Interviewer: The target is a DUF427 domain-containing protein from Microbulbifer.

Target sequence: MKGLNPKYNIKTIGGLNSMAHPAPGFKENPDHKVEISPLNGNLEIRAKGIKVATTAKALSVKESGLPEVFYIPLCDVNQQVLLESKTTSYCPFKGRANYWSIQANGKNITDAAWEYKDPYEECITLKEHVAFYSSKVDMTRG

Starting nanobody, numbered sequentially: EVQLVESGGGVVQPGGSLRLSCVASRITSRFYRMAWYRQTPGNQRDWLATIYGPRITFYADSVKGRFTVSRDNAKNTVYLQMNSLRPEDTALYYCRDDLAEYWGQGTLVTVSS

Computed backbone of the complex, before any changes:
Amino acid sequence: MKGLNPKYNIKTIGGLNSMAHPAPGFKENPDHKVEISPLNGNLEIRAKGIKVATTAKALSVKESGLPEVFYIPLCDVNQQVLLESKTTSYCPFKGRANYWSIQANGKNITDAAWEYKDPYEECITLKEHVAFYSSKVDMTRG
Amino acid sequence: EVQLVESGGGVVQPGGSLRLSCVASRITSRFYRMAWYRQTPGNQRDWLATIYGPRITFYADSVKGRFTVSRDNAKNTVYLQMNSLRPEDTALYYCRDDLAEYWGQGTLVTVSS
């Protein structure tokens, strides 16, 4: 074998066929930091007496000028209580966010959570994760 | 509880100008990154502009060069200066910070002859 390497994951080779785009925010503010790392321990989300999520695989996001935010794998969320919202927002570092309401015990918590369905390249690990407003849900760490 | 109030909307002719205001009634620590959005009936809200920290701004391509976001921290106010207005700028305009939990009522801008 003449030293040819097999093709690696195409998403790790810049300039080939990437589905994620670089965030425009970092071009305009290269000192802005978004640090994504595993959260140690368990995280539970409850709302209106209903367990909404339980995970040992949450991500902690520490971003310049913002409080720490926890992102939960969507597969660890009780999706039966989520209702898609028409609300969107935009972050120049993470991309477009879509929102979820929580419908539990006959009550609605409007736009209680958000998700970046197609995050920019620098935040690609947030794909298929959801974050909750701490003022709208009960968060417990274990 | 955080509450943001938009104002300054109205009716203008094409090519006209308006300045929108966004006042935070109880937010001081959450006024770090503020953004403007607009919505036409039946559509999702579209991001327009963000002001980040004291001077860093970002704009959607549809408004770059026509709209300017700015802030006056002494008044807890963010502004959207809209110049060279077009009929497609007709919408309900909203402001938000990064951690806003609710949308306000917005301020209506109508651009027509």

Every structure and every change in binding here is a computed prediction, unconfirmed by experiment.

The first round makes the binder swaps Arg33→Tyr/Glu101→Ile. What happens?

Designer: The pair is predicted to be harmful, so the starting design stays as the reference. Originally, Arg33 in CDR1 forms a salt bridge with target Glu63, while Glu101 in CDR3 hydrogen-bonds to target Ser135 and touches Lys136. Losing those polar side chains may matter, but the variant cannot be placed reliably, and neither swap can be singled out.

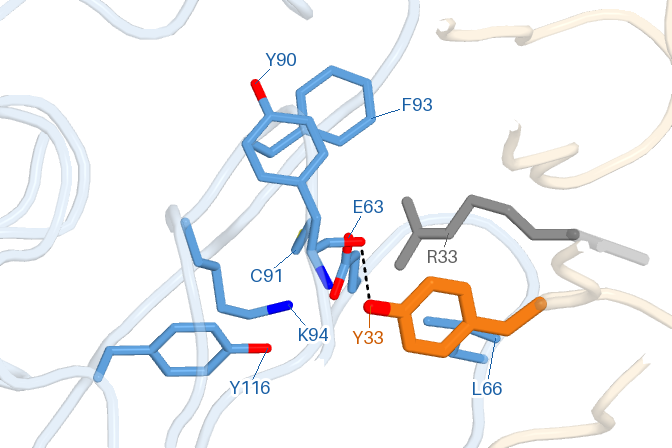
Arg33→Tyr, with the old side chain gray, the new one orange, and target residues including Glu63 and Lys94 blue. In every panel, a dashed line is a polar contact in that particular model; the description keeps to bonds found in a majority of the models.

Interviewer: What about Ile56→Tyr, in CDR2?

Designer: The modelled interaction gets stronger, and this becomes the reference. Both side chains rest against target Asn29, though a ring with a hydroxyl may suit that amide better. Elsewhere, binder Arg33 gains contact with target Cys91, and binder Tyr52 with target Pro92.

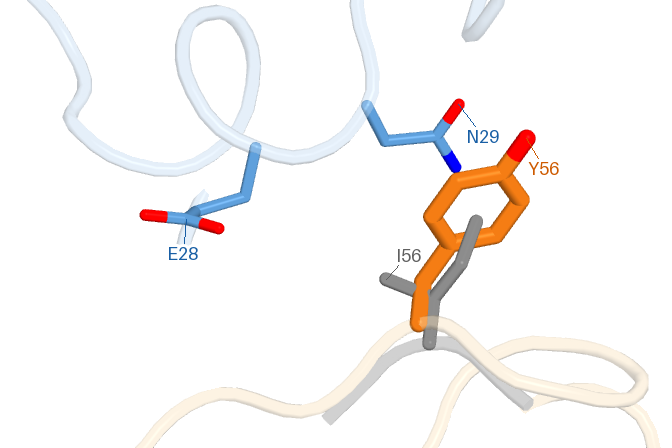
Ile56→Tyr beside target Glu28 and Asn29.

Interviewer: And Phe58→Tyr, in the same loop?

Designer: It is predicted to be neutral and is not kept. The ring still meets target Glu28 and Pro92 but trades Gly25 for Phe93, while binder Tyr52 loses target Pro92. The gains and losses may cancel.

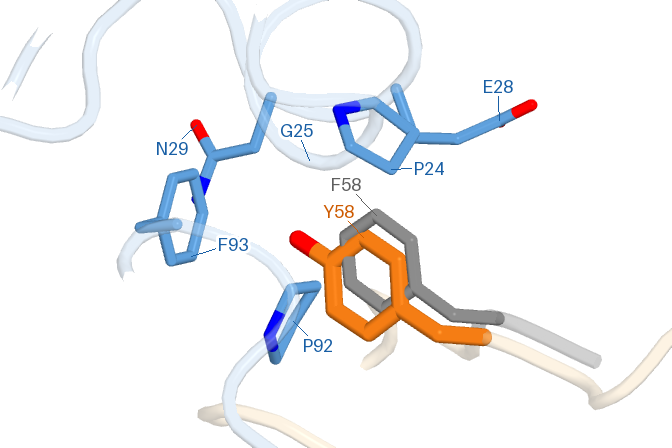
Phe58→Tyr with target Gly25, Glu28, Pro92 and Phe93.

Interviewer: What does Arg33→Tyr do alone?

Designer: It is predicted to be deleterious, so arginine stays. Although close to the positive target Lys94, arginine pairs with target Glu63 and touches Cys91. Tyrosine cannot make that salt bridge, a possible cost, but its own contacts are uncertain.

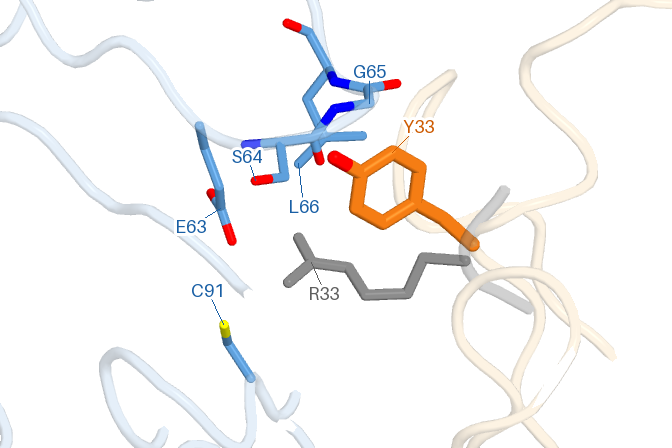
Arg33→Tyr laid onto the earlier pose, with target Glu63, Leu66 and Cys91.

Interviewer: How does Asp98→Arg, in CDR3, fare?

Designer: By the model, the variant is less likely to bind, and it is dropped. Aspartate only grazes target Leu66 and Tyr133, and no dependable arrangement emerges with arginine. The swap adds bulk and reverses a charge, but the contacts don't explain the result.

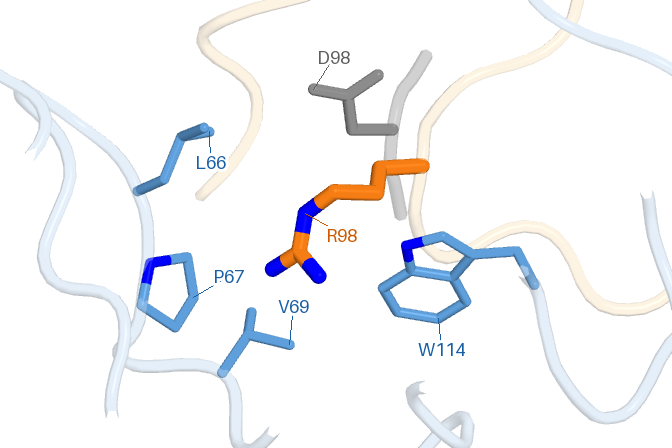
Asp98→Arg near target Leu66, Pro67 and Trp114.

Interviewer: What about Arg33→His?

Designer: The modelled interaction gets weaker, leaving the reference unchanged. Shorter and mostly uncharged, histidine gives up target Glu63 and Cys91 and merely brushes His32 and the Ser64 to Leu66 stretch. Binder Gln44 gains target Lys86, but binder Tyr32 and Glu101 lose their packing against target Gly65 and Lys136, respectively. Arginine's reach or charge may be what is missing.

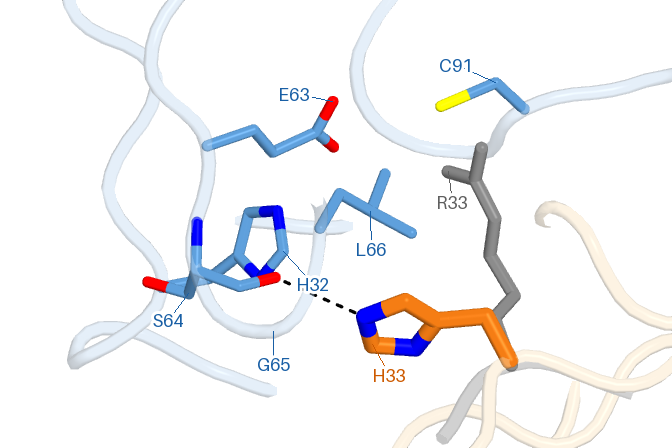
Arg33→His with target His32, Glu63, Leu66 and Cys91.

Interviewer: And Glu101→Leu?

Designer: That is predicted to be harmful, so it is set aside. Glutamate hydrogen-bonds to target Ser135 and lies against Lys136, to which its backbone also bonds. A hydrocarbon side chain plausibly suits this polar patch poorly, though where leucine would sit is unclear.

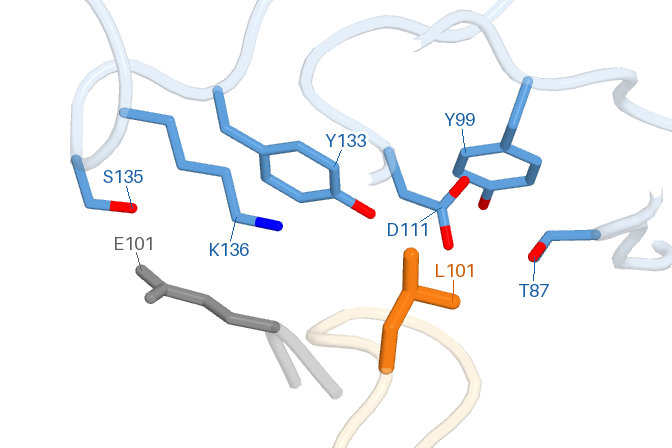
Glu101→Leu near target Tyr133, Ser135 and Lys136.

Interviewer: The next round combines Phe58→Tyr/Leu99→Glu. What comes of it?

Designer: Together they are predicted to be beneficial, and both enter the reference. Tyr58 keeps target Gly25, Glu28 and Pro92 and adds Phe93. In CDR3, Glu99 leans on target Pro67, as leucine did. Binder Glu101 stops packing against target Lys136, and binder Trp103 leaves target Thr87. Since Tyr58 alone was neutral, Glu99 seems to make the difference, at least alongside it, though the contacts don't show why.

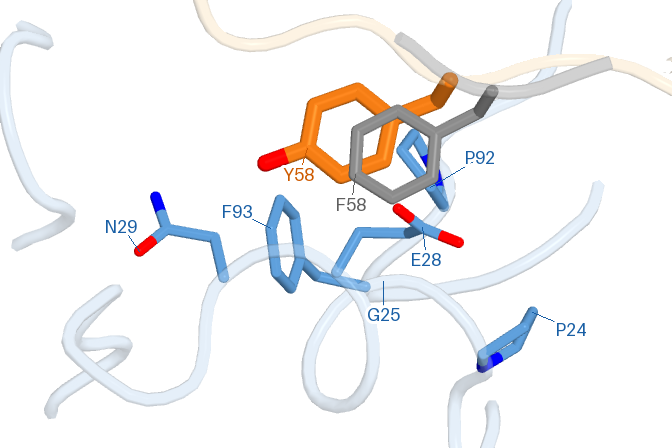
Phe58→Tyr among target Gly25, Glu28, Pro92 and Phe93.

Interviewer: What does Glu101→Asp do?

Designer: The modelled interaction gets much stronger, making this the reference. Both acids touch target Tyr133 and sit near the like-charged Asp111, but aspartate adds a salt bridge to target Lys136. Being one methylene shorter seems to put the same charge in a better place.

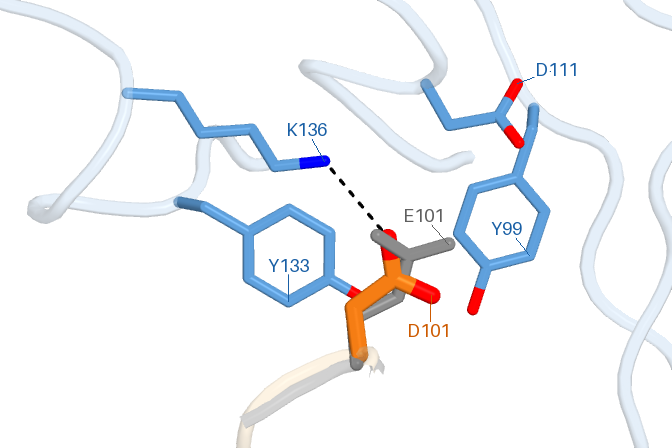
Glu101→Asp with target Asp111, Tyr133 and Lys136.

Interviewer: How about Tyr58→Lys/Asp101→Ser?

Designer: This variant is far less likely to bind, by the model, and is discarded. It removes the ring spanning target Gly25, Glu28, Asn29, Pro92 and Phe93, along with the charge paired with target Lys136. Either loss could matter, and the new contacts cannot be assigned with confidence.

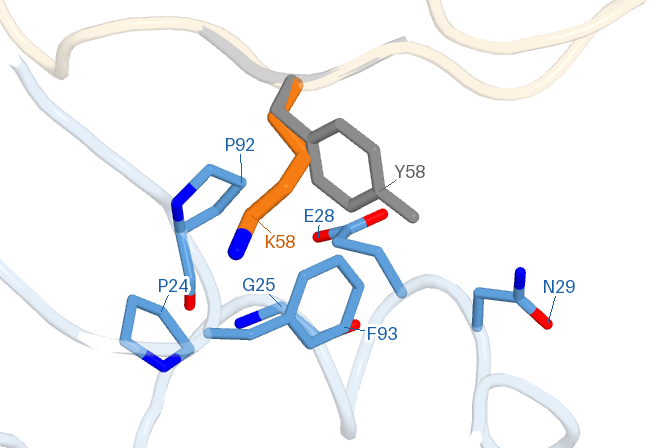
Tyr58→Lys laid onto the earlier pose, with target Glu28, Asn29, Pro92 and Phe93.

Interviewer: And Ser29→Phe/Arg33→Tyr, both in CDR1?

Designer: They are predicted to be strongly deleterious, so neither is kept. Binder position 29 has no lasting contact before or after. In this reference Arg33 touches target Leu66 without the Glu63 bridge, so that bridge cannot be the whole case for arginine. Tyrosine keeps Leu66 and adds target Cys91 and Pro92, and binder Glu99 also reaches Leu66. However, the binder's framework Tyr37 loses its hydrogen bond to the target Tyr90 backbone, which may outweigh the added packing.

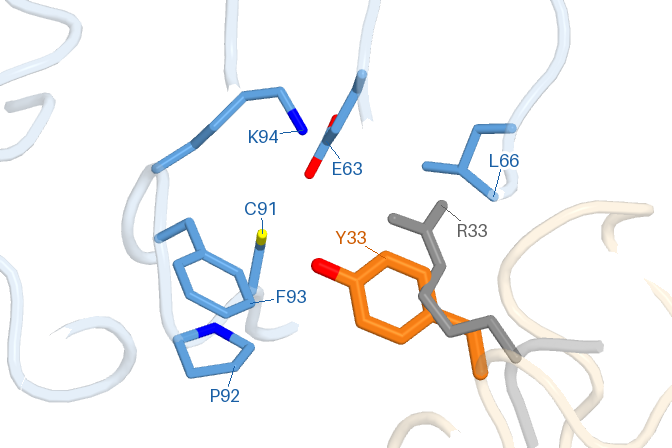
Arg33→Tyr beside target Leu66, Cys91 and Pro92.

Interviewer: What happens with Tyr32→Pro/Tyr52→Leu?

Designer: The modelled interaction weakens greatly, and the reference stands. In CDR1, Tyr32 covers target Gly65 and Leu66, whereas proline holds no steady contact. In CDR2, Tyr52 meets target His32 and Phe93, whereas leucine touches Leu66 instead. Binder Arg30 also loses its hydrogen bond to the target Gly65 backbone. This round cannot apportion the blame.

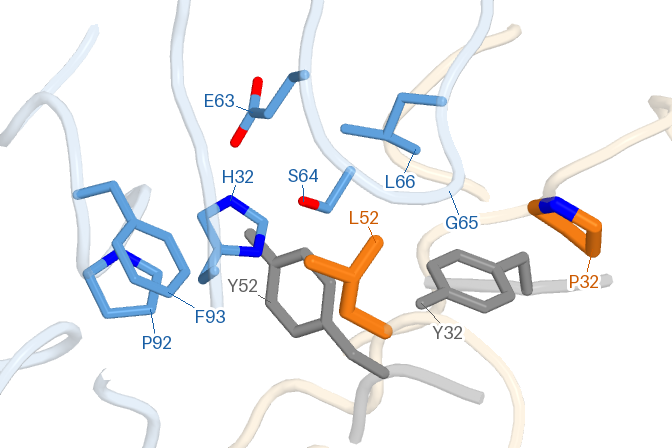
Tyr32→Pro/Tyr52→Leu with target His32, Gly65, Leu66 and Phe93.

Interviewer: And Tyr32→Pro by itself?

Designer: It too is predicted to be very harmful and is dropped. The ring's packing and the bond from binder Arg30 vanish again, perhaps because proline's constrained backbone reshapes CDR1. This swap suffices for a large loss, leaving the effect of Leu52 unknown.

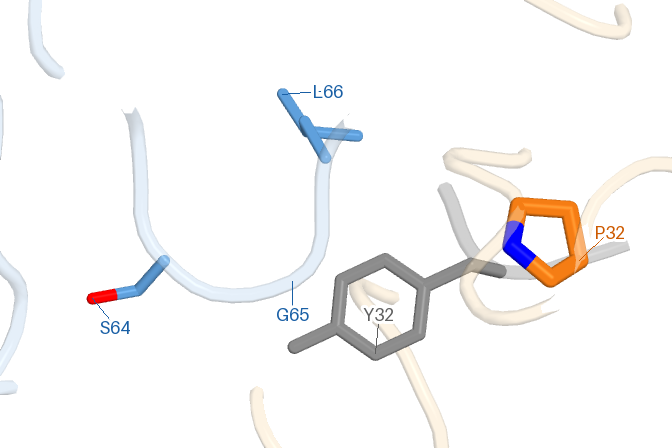
Tyr32→Pro near target Ser64, Gly65 and Leu66.

Interviewer: What about Arg30→Tyr, also in CDR1?

Designer: Binding becomes much less likely, by the model, so Arg30 stays. Tyrosine touches target Pro67 in place of bonding to the Gly65 backbone. Binder Glu99 moves from target Pro67 to Leu66, binder Tyr32 loses Leu66, and binder Tyr37 loses its bond to target Tyr90. The new contact apparently cannot make up for arginine's hydrogen bond.

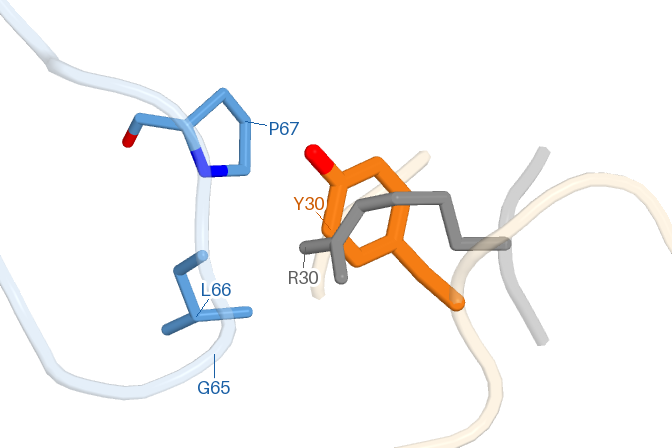
Arg30→Tyr with target Gly65, Leu66 and Pro67.

Interviewer: And Arg30→Phe?

Designer: This is predicted to be highly deleterious as well, and is not kept. Phenylalanine makes no persistent contact, and the other contacts hold. Both aromatic swaps forfeit the bond to target Gly65, suggesting that it matters.

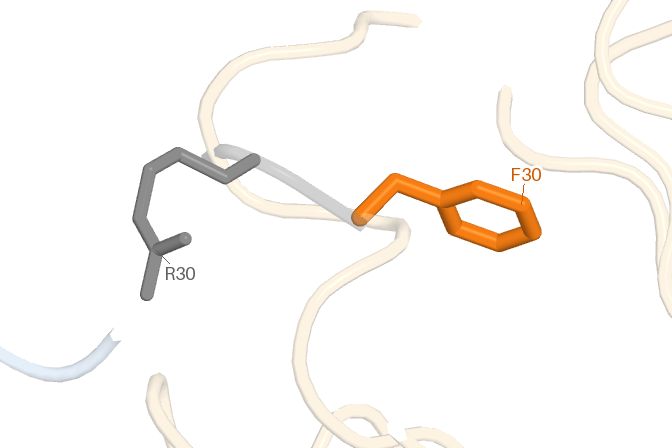
Arg30→Phe, with the old binder laid onto the new pose and no target residue close enough to draw.

Interviewer: How does Glu99→Lys/Asp101→Tyr turn out?

Designer: The modelled interaction is far weaker, so both acids remain. Lysine reverses the charge beside target Pro67, and tyrosine cannot form the salt bridge to target Lys136. Either could contribute, but there is no trustworthy structure to check.

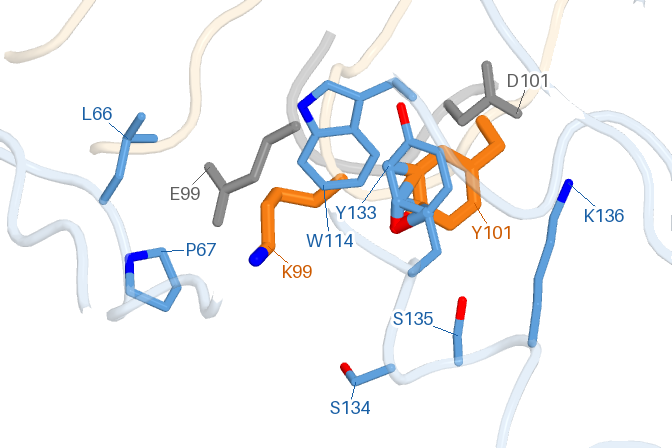
Glu99→Lys/Asp101→Tyr near target Pro67, Tyr133 and Lys136.

Interviewer: What about Arg33→Gly/Tyr58→Val?

Designer: The combination is predicted to be very harmful and is rejected. Glycine loses target Leu66, and valine meets only target Tyr90 instead of the ring's broad patch. The binder shifts: its Tyr37 trades target Ser89 and Tyr90 for a bond to the Thr88 backbone, its Tyr52 and Tyr56 reach target Cys91 and Pro92, and its Arg30 releases target Gly65. Shrinking two large side chains probably lets it settle differently.

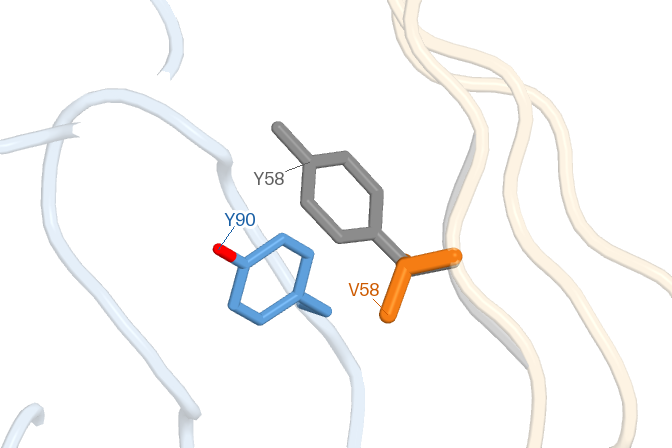
Tyr58→Val beside target Tyr90, with the old binder laid onto the new pose.

Interviewer: And Tyr58→Leu/Arg96→Lys?

Designer: By the model, this is much less likely to bind, and the reference holds. Leucine retains only target Pro92. In CDR3, Arg96 hydrogen-bonds to target Tyr99 and Tyr133, while lysine just skims them and Ser89. Binder Arg33 regains its bridge to target Glu63, and binder Tyr52 its bond to target His32, but these apparently cannot offset losing the ring, arginine's branched donor group, or both.

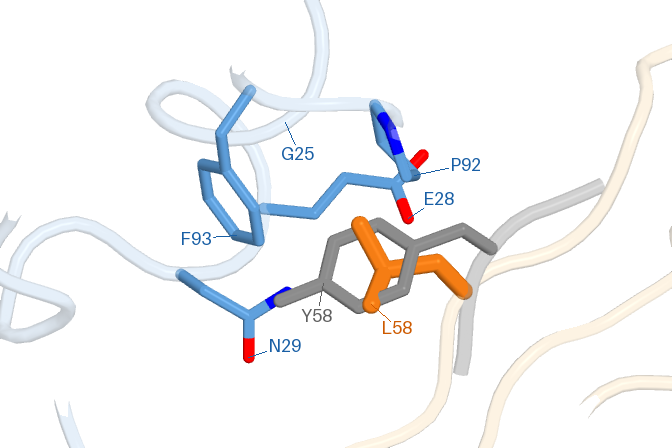
Tyr58→Leu with target Gly25, Glu28, Asn29, Pro92 and Phe93.

Interviewer: Which design is best overall?

Designer: The one carrying Ile56→Tyr/Phe58→Tyr/Leu99→Glu/Glu101→Asp. It is predicted to bind far better than the start, with a confidently modelled interface.

Final sequence: EVQLVESGGGVVQPGGSLRLSCVASRITSRFYRMAWYRQTPGNQRDWLATIYGPRYTYYADSVKGRFTVSRDNAKNTVYLQMNSLRPEDTALYYCRDDEADYWGQGTLVTVSS

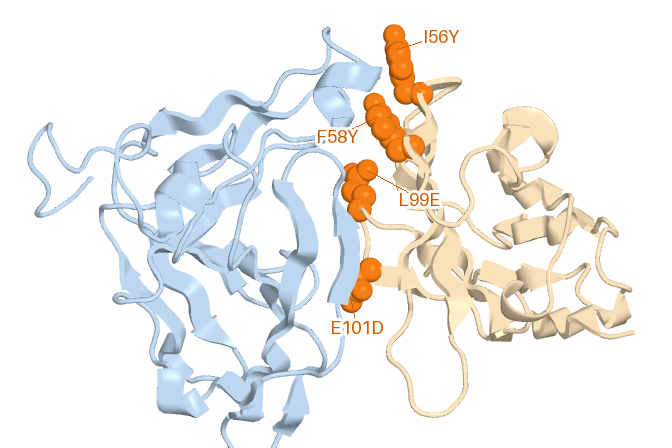
The final complex, with the target pale blue, the binder pale orange and the side chains that differ from the start as orange spheres.

Interviewer: What does this target want from a binder?

Designer: In CDR3, the predictions favor a short acid at 101 to pair with target Lys136, and glutamate at 99 beside target Pro67. In CDR1, they favor Arg30 bonding to the target Gly65 backbone, Tyr32 covering target Gly65 and Leu66, and arginine at 33, although its partners vary. In CDR2, they favor tyrosine at 56 against target Asn29, and an aromatic ring at 58 between the target's Gly25 to Glu28 helix and its Pro92 loop.

Binder Arg96 and Tyr52 also carry contacts, though each was changed only alongside another swap. Framework Tyr37 and Trp47, both against target Tyr90, were never varied.

The predictions disfavor aromatics at binder positions 30 and 33, proline at 32, arginine at 98 and hydrophobic residues at 101. Giving up the ring at 58 also looks unfavorable, on the weaker evidence of paired swaps.